Designing a minibinder against a carrier domain-containing protein

How can a small protein cover a greasy patch surrounded by negative charge? The target, a carrier domain-containing protein, offers phenylalanine and leucine side chains bordered by glutamates and aspartates, which are costly to bury without polar partners.

Target sequence: MKKGEILAELKKAIYEVQDLSGEKYFEINEHTIPIGNLPGFDSFRVLETLFIVSTALGLEIEDDINLFISPDENRALQLHEISDRIYKQIK

Starting binder, 66 residues: NPGRKFTLAGFIEAALEAAGNDEKVALKLLQKLAKKGYTAEDLKAIYEATSREEFIEFLKEILASN

Backbone model:
């Protein structure tokens, strides 16, 4: 699994979640902060996003649902930072 | 049943099983949970308070509901 594949799947999953939730389509990139930059993107949207990414890539994420927030800095993360965290979870 | 720790993998496996391993049905299940007002924190609490089988039955009940 390459890091770039995770980021690409994150982008695709977030677009799908926007569509499923009926939210306005917002253009996203690797610097987008989903919690805070995208309207209606709460912890449930995090769960939906991670469901889509995990099933698309066959990932087993053994962590909690808070991958979109830095536990150390209590800060909402950019997409590339989230993809890095997911990559570190892969065994 | 002692409390068990929530994991994304465990939740995803349960949601897929409740949905008959159909990813589209599992996504509909997640949408129903959101429409019924469940938060991610609610689901984590229910997951940790139940066995795997009890959690799957809860999800099946949600899926069968209107």
């Amino acid at each position: 699994m390459k890091k770039g594949e995770i980021l690409a799947e994150l982008k695709k999953a977030i677009y799908e979640v926007q569509d499923l939730s009926g939210e306005k389509y917002f253009e996203i990139n690797e610097h987008t902060i989903p919690i805070g930059n995208l309207p209606g993107f709460d912890s449930f949207r995090v769960l939906e996003t991670l469901f889509i990414v995990s099933t698309a890539l066959g990932l087993e994420i053994e962590d909690d649902i808070n991958l979109f927030i830095s536990p150390d800095e209590n800060r909402a993360l950019q997409l590339h930072e989230i993809s890095d965290r997911i990559y570190k979870q892969i065994k | 049943n002692p409390g068990r720790k929530f994991t994304l993998a465990g939740f995803i496996e349960a949601a897929l099983e409740a949905a008959g391993n159909d990813e589209k049905v599992a996504l509909k299940l997640l949408q129903k949970l959101a429409k019924k007002g469940y938060t991610a924190e609610d689901l984590k609490a229910i997951y940790e308070a139940t066995s795997r089988e009890e959690f799957i039955e809860f999800l099946k009940e949600i899926l069968a509901s209107n």

None of these binders has been made or assayed, and all structures and outcomes are computed. Each round mutates the best design so far, called the reference. Target residues are labelled as such, and all others belong to the binder.

1. What comes of changing glutamine 31 to arginine, alanine 34 to asparagine and alanine 40 to valine? The first two, in helix 2, touch target Leu20 and Phe44 respectively, while Ala40 in helix 3 touches target Ser43. Prediction: The design ranks far higher and becomes the reference. Arg31 forms a salt bridge with target Glu48 and hydrogen bonds with target Ser21 and the backbone of target Leu20. Asn34 hydrogen bonds to target Arg45, and Val40 reaches target Phe44 and Leu47. Polar pairing and fuller packing may both contribute.

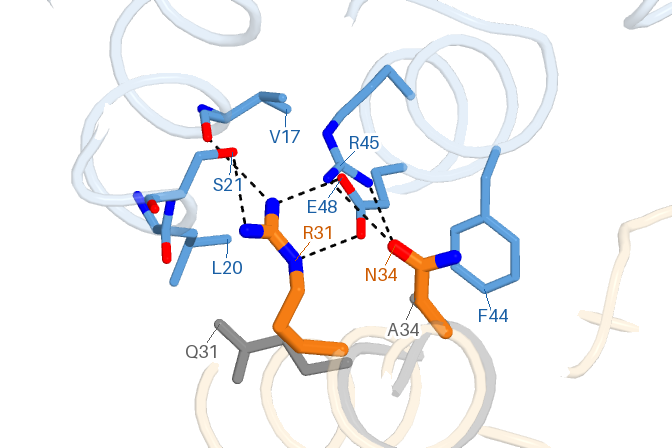
Glutamine 31 to arginine and alanine 34 to asparagine, old side chains gray and new ones orange, with target residues including Leu20, Ser21, Arg45 and Glu48 in blue. In every panel, a dashed line is a polar contact in that particular model; the text follows the consensus of the predictions, so the two can differ.

2. Glu23 in helix 2 hydrogen bonds to target Thr55. How does glutamate 23 to alanine fare? Prediction: It is expected to help, and is kept. Ala23 only grazes target Phe51, but Leu27 gains contact with target Glu16, Leu20 and Glu48. Shedding a negative charge near an acidic surface may be worth more than the hydrogen bond.

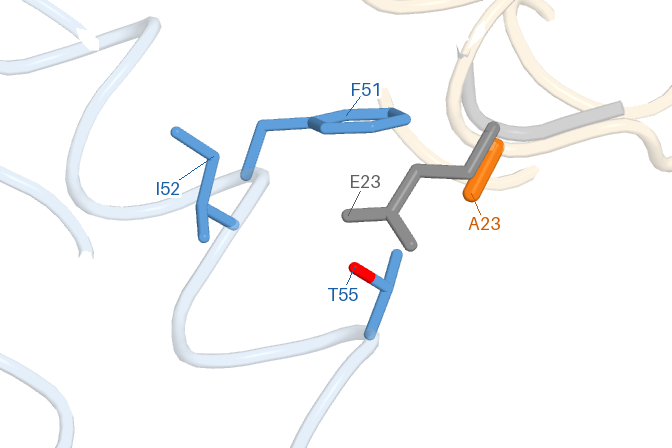
Glutamate 23 to alanine, with target Phe51, Ile52 and Thr55.

3. What about alanine 23 to leucine with leucine 43 to tryptophan? Ala23 skims target Phe51, and Leu43 in helix 3 rests on target Phe44. Prediction: The effect is strongly negative, so the reference stands. Leu23 meets target Phe51 and Trp43 spans target Phe44 and Leu47, but Phe11 loses target Leu47 and Leu27 loses some partners. The added bulk may disturb the existing fit.

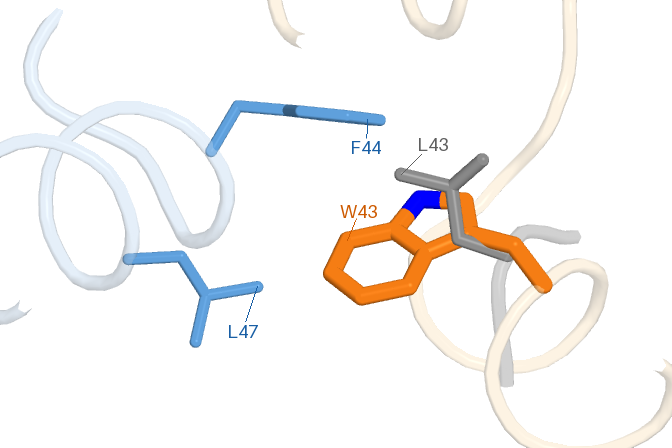
Leucine 43 to tryptophan, with target Phe44 and Leu47.

4. What follows from alanine 26 to valine, arginine 31 to leucine and threonine 39 to tyrosine? Ala26 in helix 2 lies against target Phe51, Arg31 holds its polar network, and the loop residue Thr39 brushes target Phe44. Prediction: This set ranks far lower and is dropped. Val26 still meets target Phe51 and Tyr39 finds no stable partner. Leu31 cannot make arginine's polar bonds, and Asn34 loses its hydrogen bond too, which plausibly explains much of the fall.

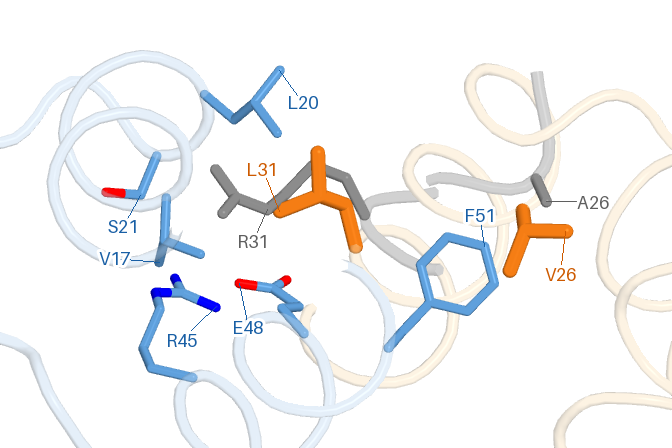
Arginine 31 to leucine and alanine 26 to valine, with target Leu20, Ser21, Glu48 and Phe51.

5. In helix 1, Ala9 lightly touches target Ile61 and Ala15 target Phe51, while Lys44 in helix 3 currently has no lasting contact. What do alanine 9 to asparagine, alanine 15 to valine and lysine 44 to isoleucine do? Prediction: The rank is essentially unchanged, and none is kept. Asn9 touches target Glu60 and hydrogen bonds to the backbone of target Ile61, perhaps merely replacing bonds to water. The other two add no contacts.

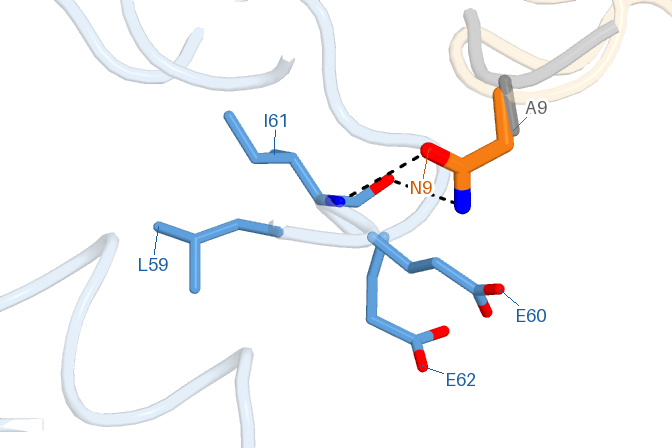
Alanine 9 to asparagine, with target Glu60, Ile61 and Glu62.

6. How do leucine 30 to phenylalanine, arginine 31 to glutamine and asparagine 34 to alanine fare together? Leu30 in helix 2 lies on target Glu48 and Phe51, while Arg31 and Asn34 bond to target Glu48 and Arg45 respectively. Prediction: They are expected to hurt badly and are discarded. Phe30 keeps the same neighbours, but the two reversions remove the salt bridge and the hydrogen bonds to target Ser21 and Arg45. Those losses are a likely cause, though the larger ring may contribute.

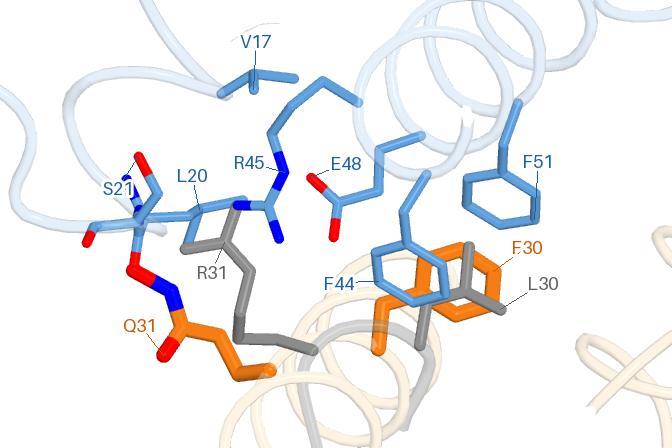
Arginine 31 to glutamine and leucine 30 to phenylalanine, with target Ser21, Arg45, Glu48 and Phe51.

7. Phe55 in helix 4 has no stable target contact. What is the effect of phenylalanine 55 to methionine? Prediction: It is about neutral, and the reference stays. Met55 also has no partner, so this hydrophobic exchange probably leaves the interface alone.

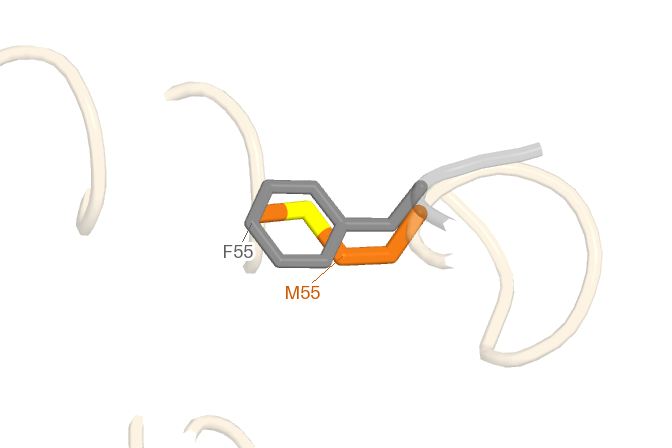
Phenylalanine 55 to methionine, with no target residue near enough to draw.

8. Ile12 in helix 1 sits against target Phe51. What does isoleucine 12 to leucine do? Prediction: The design ranks lower, so isoleucine remains. Leu12 still meets the ring, but Leu16 loses it, and Val40 loses target Leu47. Since the two side chains are isomers, shape seems to matter here.

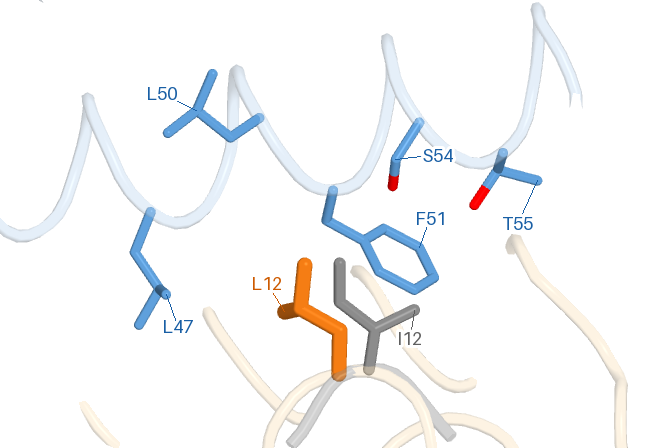
Isoleucine 12 to leucine, with target Leu47, Leu50 and Phe51.

9. And isoleucine 12 to methionine with valine 40 to isoleucine? Ile12 touches target Phe51, and Val40 covers target Ser43, Phe44 and Leu47. Prediction: A large negative effect rules the pair out. Met12 adds target Leu50, Ile40 keeps valine's partners, and Leu27 loses target Glu16. These contacts do not explain so large a drop.

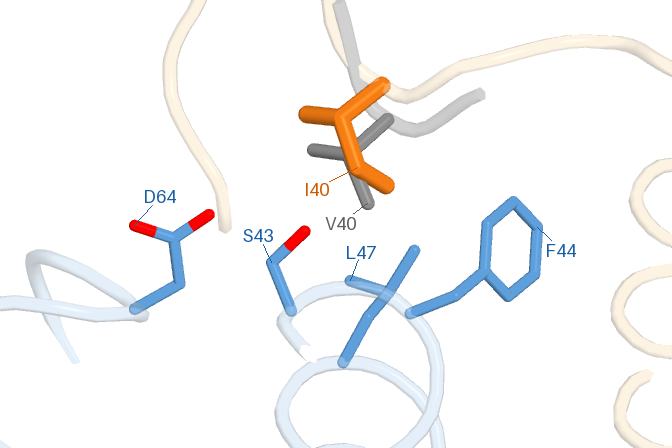
Valine 40 to isoleucine, with target Ser43, Phe44 and Leu47.

10. What happens with alanine 23 to aspartate, alanine 26 to serine and leucine 27 to glutamate? All three border target Phe51, and Leu27 also touches target Glu16, Leu20, Glu48 and Ile52. Prediction: The variant ranks far lower and is set aside. Ser26 stays on the ring and Asp23 has no steady partner. Glu27 gives up leucine's packing and sits near target Glu16, while Arg31 loses hydrogen bonds. Lost hydrophobic contact and charge repulsion probably combine.

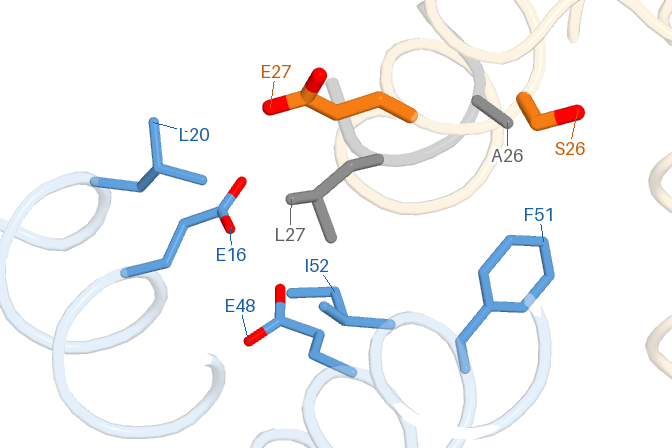
Leucine 27 to glutamate and alanine 26 to serine, with target Glu16, Leu20, Glu48 and Phe51.

11. Ala9 grazes target Ile61, while Lys44 and helix 4's Glu61 lack stable target contacts. What of alanine 9 to arginine, lysine 44 to isoleucine and glutamate 61 to serine? Prediction: The combination is expected to hurt and is not kept. Arg9 forms a salt bridge with target Glu60, so the contacts offer no clear reason for the decline.

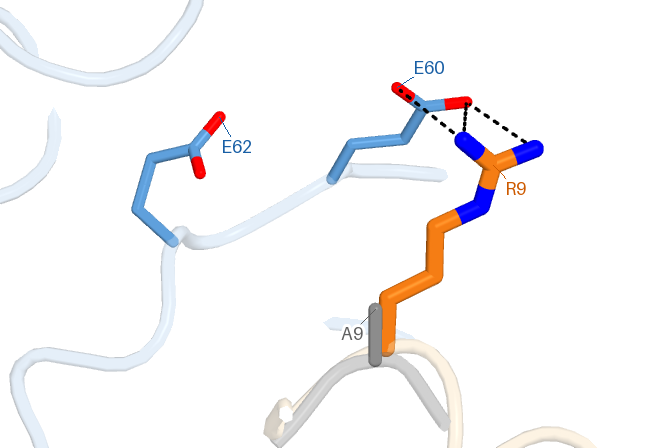
Alanine 9 to arginine, with target Glu60 and Glu62.

12. How does the design respond to asparagine 34 to proline and valine 40 to alanine? Both old residues touch target Phe44, and Asn34 bonds to target Arg45. Prediction: It ranks far lower, leaving the reference in place. Pro34 loses the hydrogen bond and may distort helix 2, while Ala40 makes only glancing contact and probably leaves space unfilled.

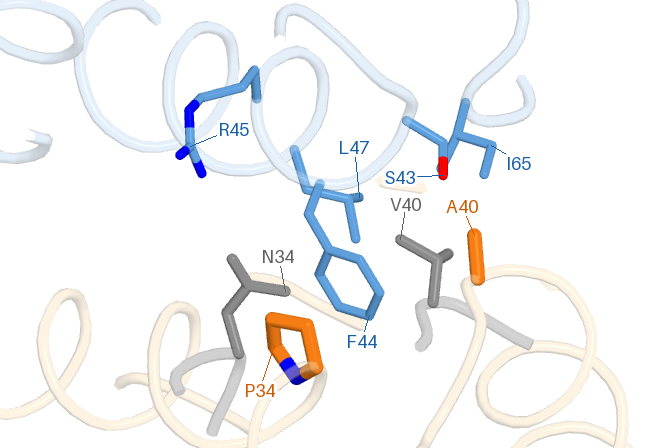
Valine 40 to alanine and asparagine 34 to proline, with target Ser43, Phe44, Arg45 and Leu47.

13. Leu27 lies among target Glu16, Leu20, Glu48, Phe51 and Ile52. What does leucine 27 to alanine do? Prediction: The effect is negative, and leucine stays. Ala27 retains only a faint touch on target Phe51, suggesting that leucine's nonpolar bulk is useful here.

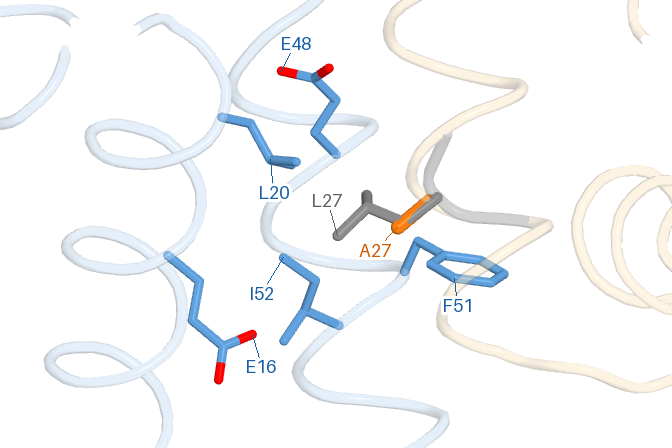
Leucine 27 to alanine, with target Glu16, Leu20, Glu48, Phe51 and Ile52.

14. What results from glycine 3 to asparagine, threonine 7 to serine and alanine 15 to valine? The first two, in the opening loop, have no steady partners, and Ala15 skims target Phe51. Prediction: The design ranks higher and becomes the reference. Ser7 hydrogen bonds to target Glu62, while Asn3 and Val15 add no contacts. The new bond is a plausible reason, though the serine is not tested alone.

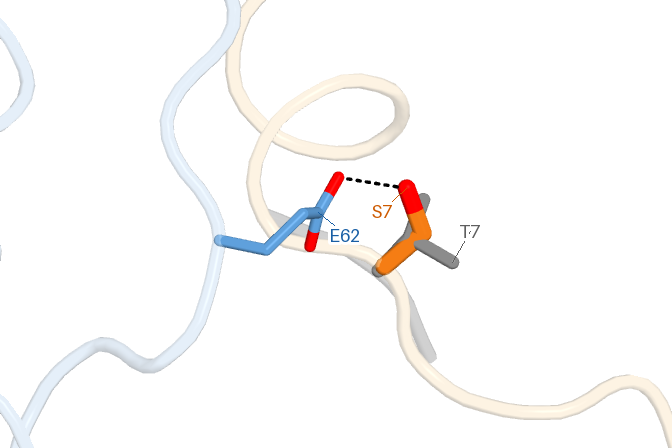
Threonine 7 to serine, with target Glu62.

15. What about alanine 9 to asparagine, asparagine 34 to leucine and valine 40 to alanine? The Ala9 backbone now bonds to target Glu62, Asn34 bonds to target Arg45, and Val40 covers target Ser43, Phe44 and Leu47. Prediction: They are expected to hurt greatly and are dropped. Asn9 touches target Glu60 and Leu34 stays on target Phe44, but both hydrogen bonds vanish, and Ala40 falls short of target Phe44. These losses may add up.

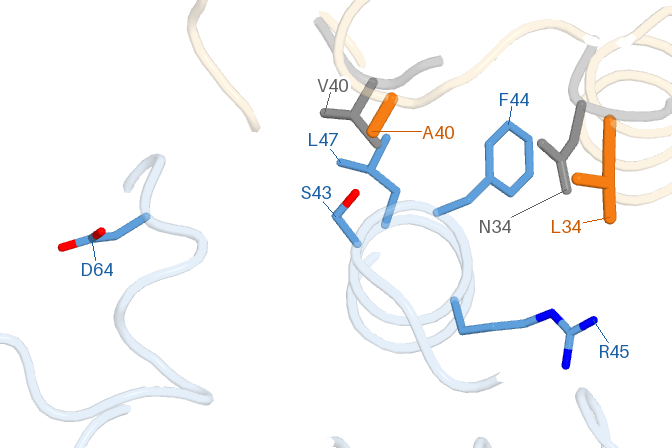
Valine 40 to alanine and asparagine 34 to leucine, with target Ser43, Phe44, Arg45 and Leu47.

16. Gly10 in helix 1 has no stable target contact, and Ala26 rests on target Phe51. How do glycine 10 to lysine and alanine 26 to glycine fare? Prediction: The effect is positive, and both enter the reference. Gly26 hardly reaches the ring, but Val15 now settles against it, Ile12 reaches target Ser54, and Ala9 makes a backbone hydrogen bond with target Ile61. Removing a methyl group may let helix 1 sit closer. Lys10 has no target partner but may stabilize that helix or complement the target's negative charge.

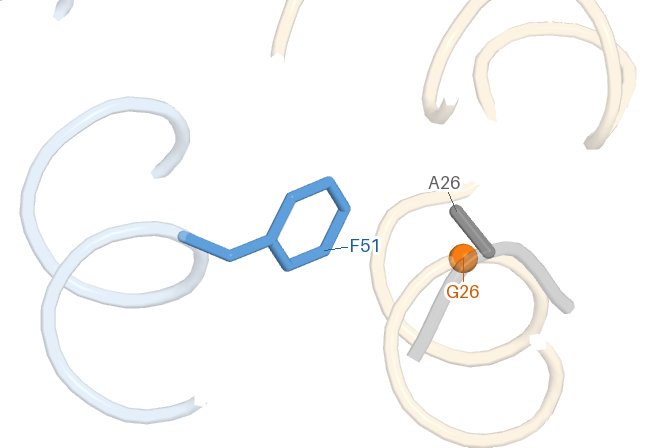
Alanine 26 to glycine, with target Phe51.

17. What follows from serine 7 to asparagine, leucine 30 to methionine and leucine 33 to tyrosine? Ser7 bonds to target Glu62, Leu30 touches target Glu48 and Phe51, and Leu33 in helix 2 brushes target Phe44. Prediction: This variant ranks lower and is not adopted. Met30 adds target Leu47 and Tyr33 lies on target Phe44, but positions 7, 8 and 9 all lose their hydrogen bonds to target Glu62. The extra packing apparently fails to compensate.

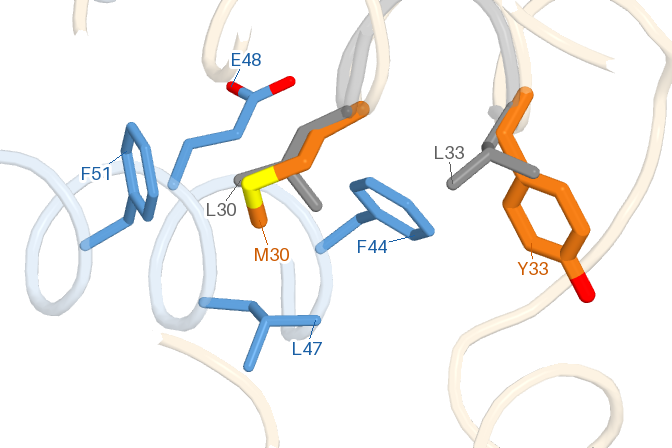
Leucine 30 to methionine and leucine 33 to tyrosine, with target Phe44, Leu47, Glu48 and Phe51.

The best design is the one from round 16, carrying the mutations of rounds 1, 2, 14 and 16. It ranks far higher than the start, and its interface is predicted with confidence.

Final sequence: NPNRKFSLAKFIEAVLEAAGNDAKVGLKLLRKLNKKGYTVEDLKAIYEATSREEFIEFLKEILASN

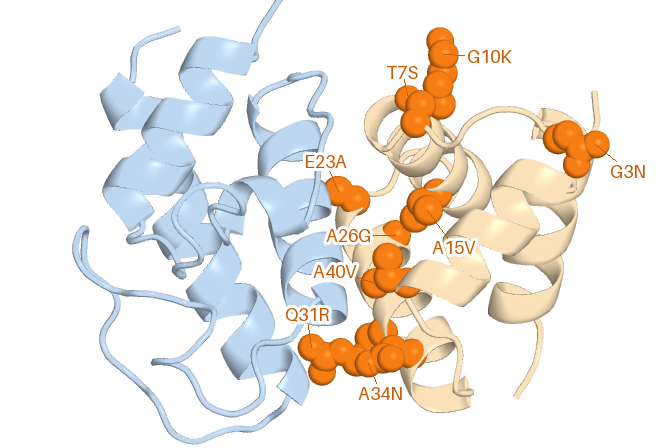
The final complex, with the target pale blue, the binder pale orange and side chains that differ from the start as orange spheres.

What does this target want from a binder? The predictions favor a closely fitted hydrophobic centre. Ile12, Val15, Leu27 and Leu30 surround target Phe51, Val40 and Leu43 cover target Phe44, and Leu8 and Phe11 meet target Leu50 and Leu47 respectively. Single mutations support isoleucine over leucine at 12, leucine over alanine at 27, and alanine over glutamate at 23.

Around that centre, they favor specific polar partners: Arg31 for target Glu48 and Ser21, Asn34 for target Arg45, and Ser7 with the adjoining backbone for target Glu62. These preferences, like those for valine at 40 and glycine at 26, rest on combined mutations. Lys44 pairs with target Asp64 in the final model, but its value is uncertain.

The predictions disfavor designs that put acidic residues at 23 and 27, remove the polar bonds at 31 and 34, or add bulk at 23, 26, 30 and 43. Several lower-ranked variants gain contacts, so a new contact is best weighed against those it displaces.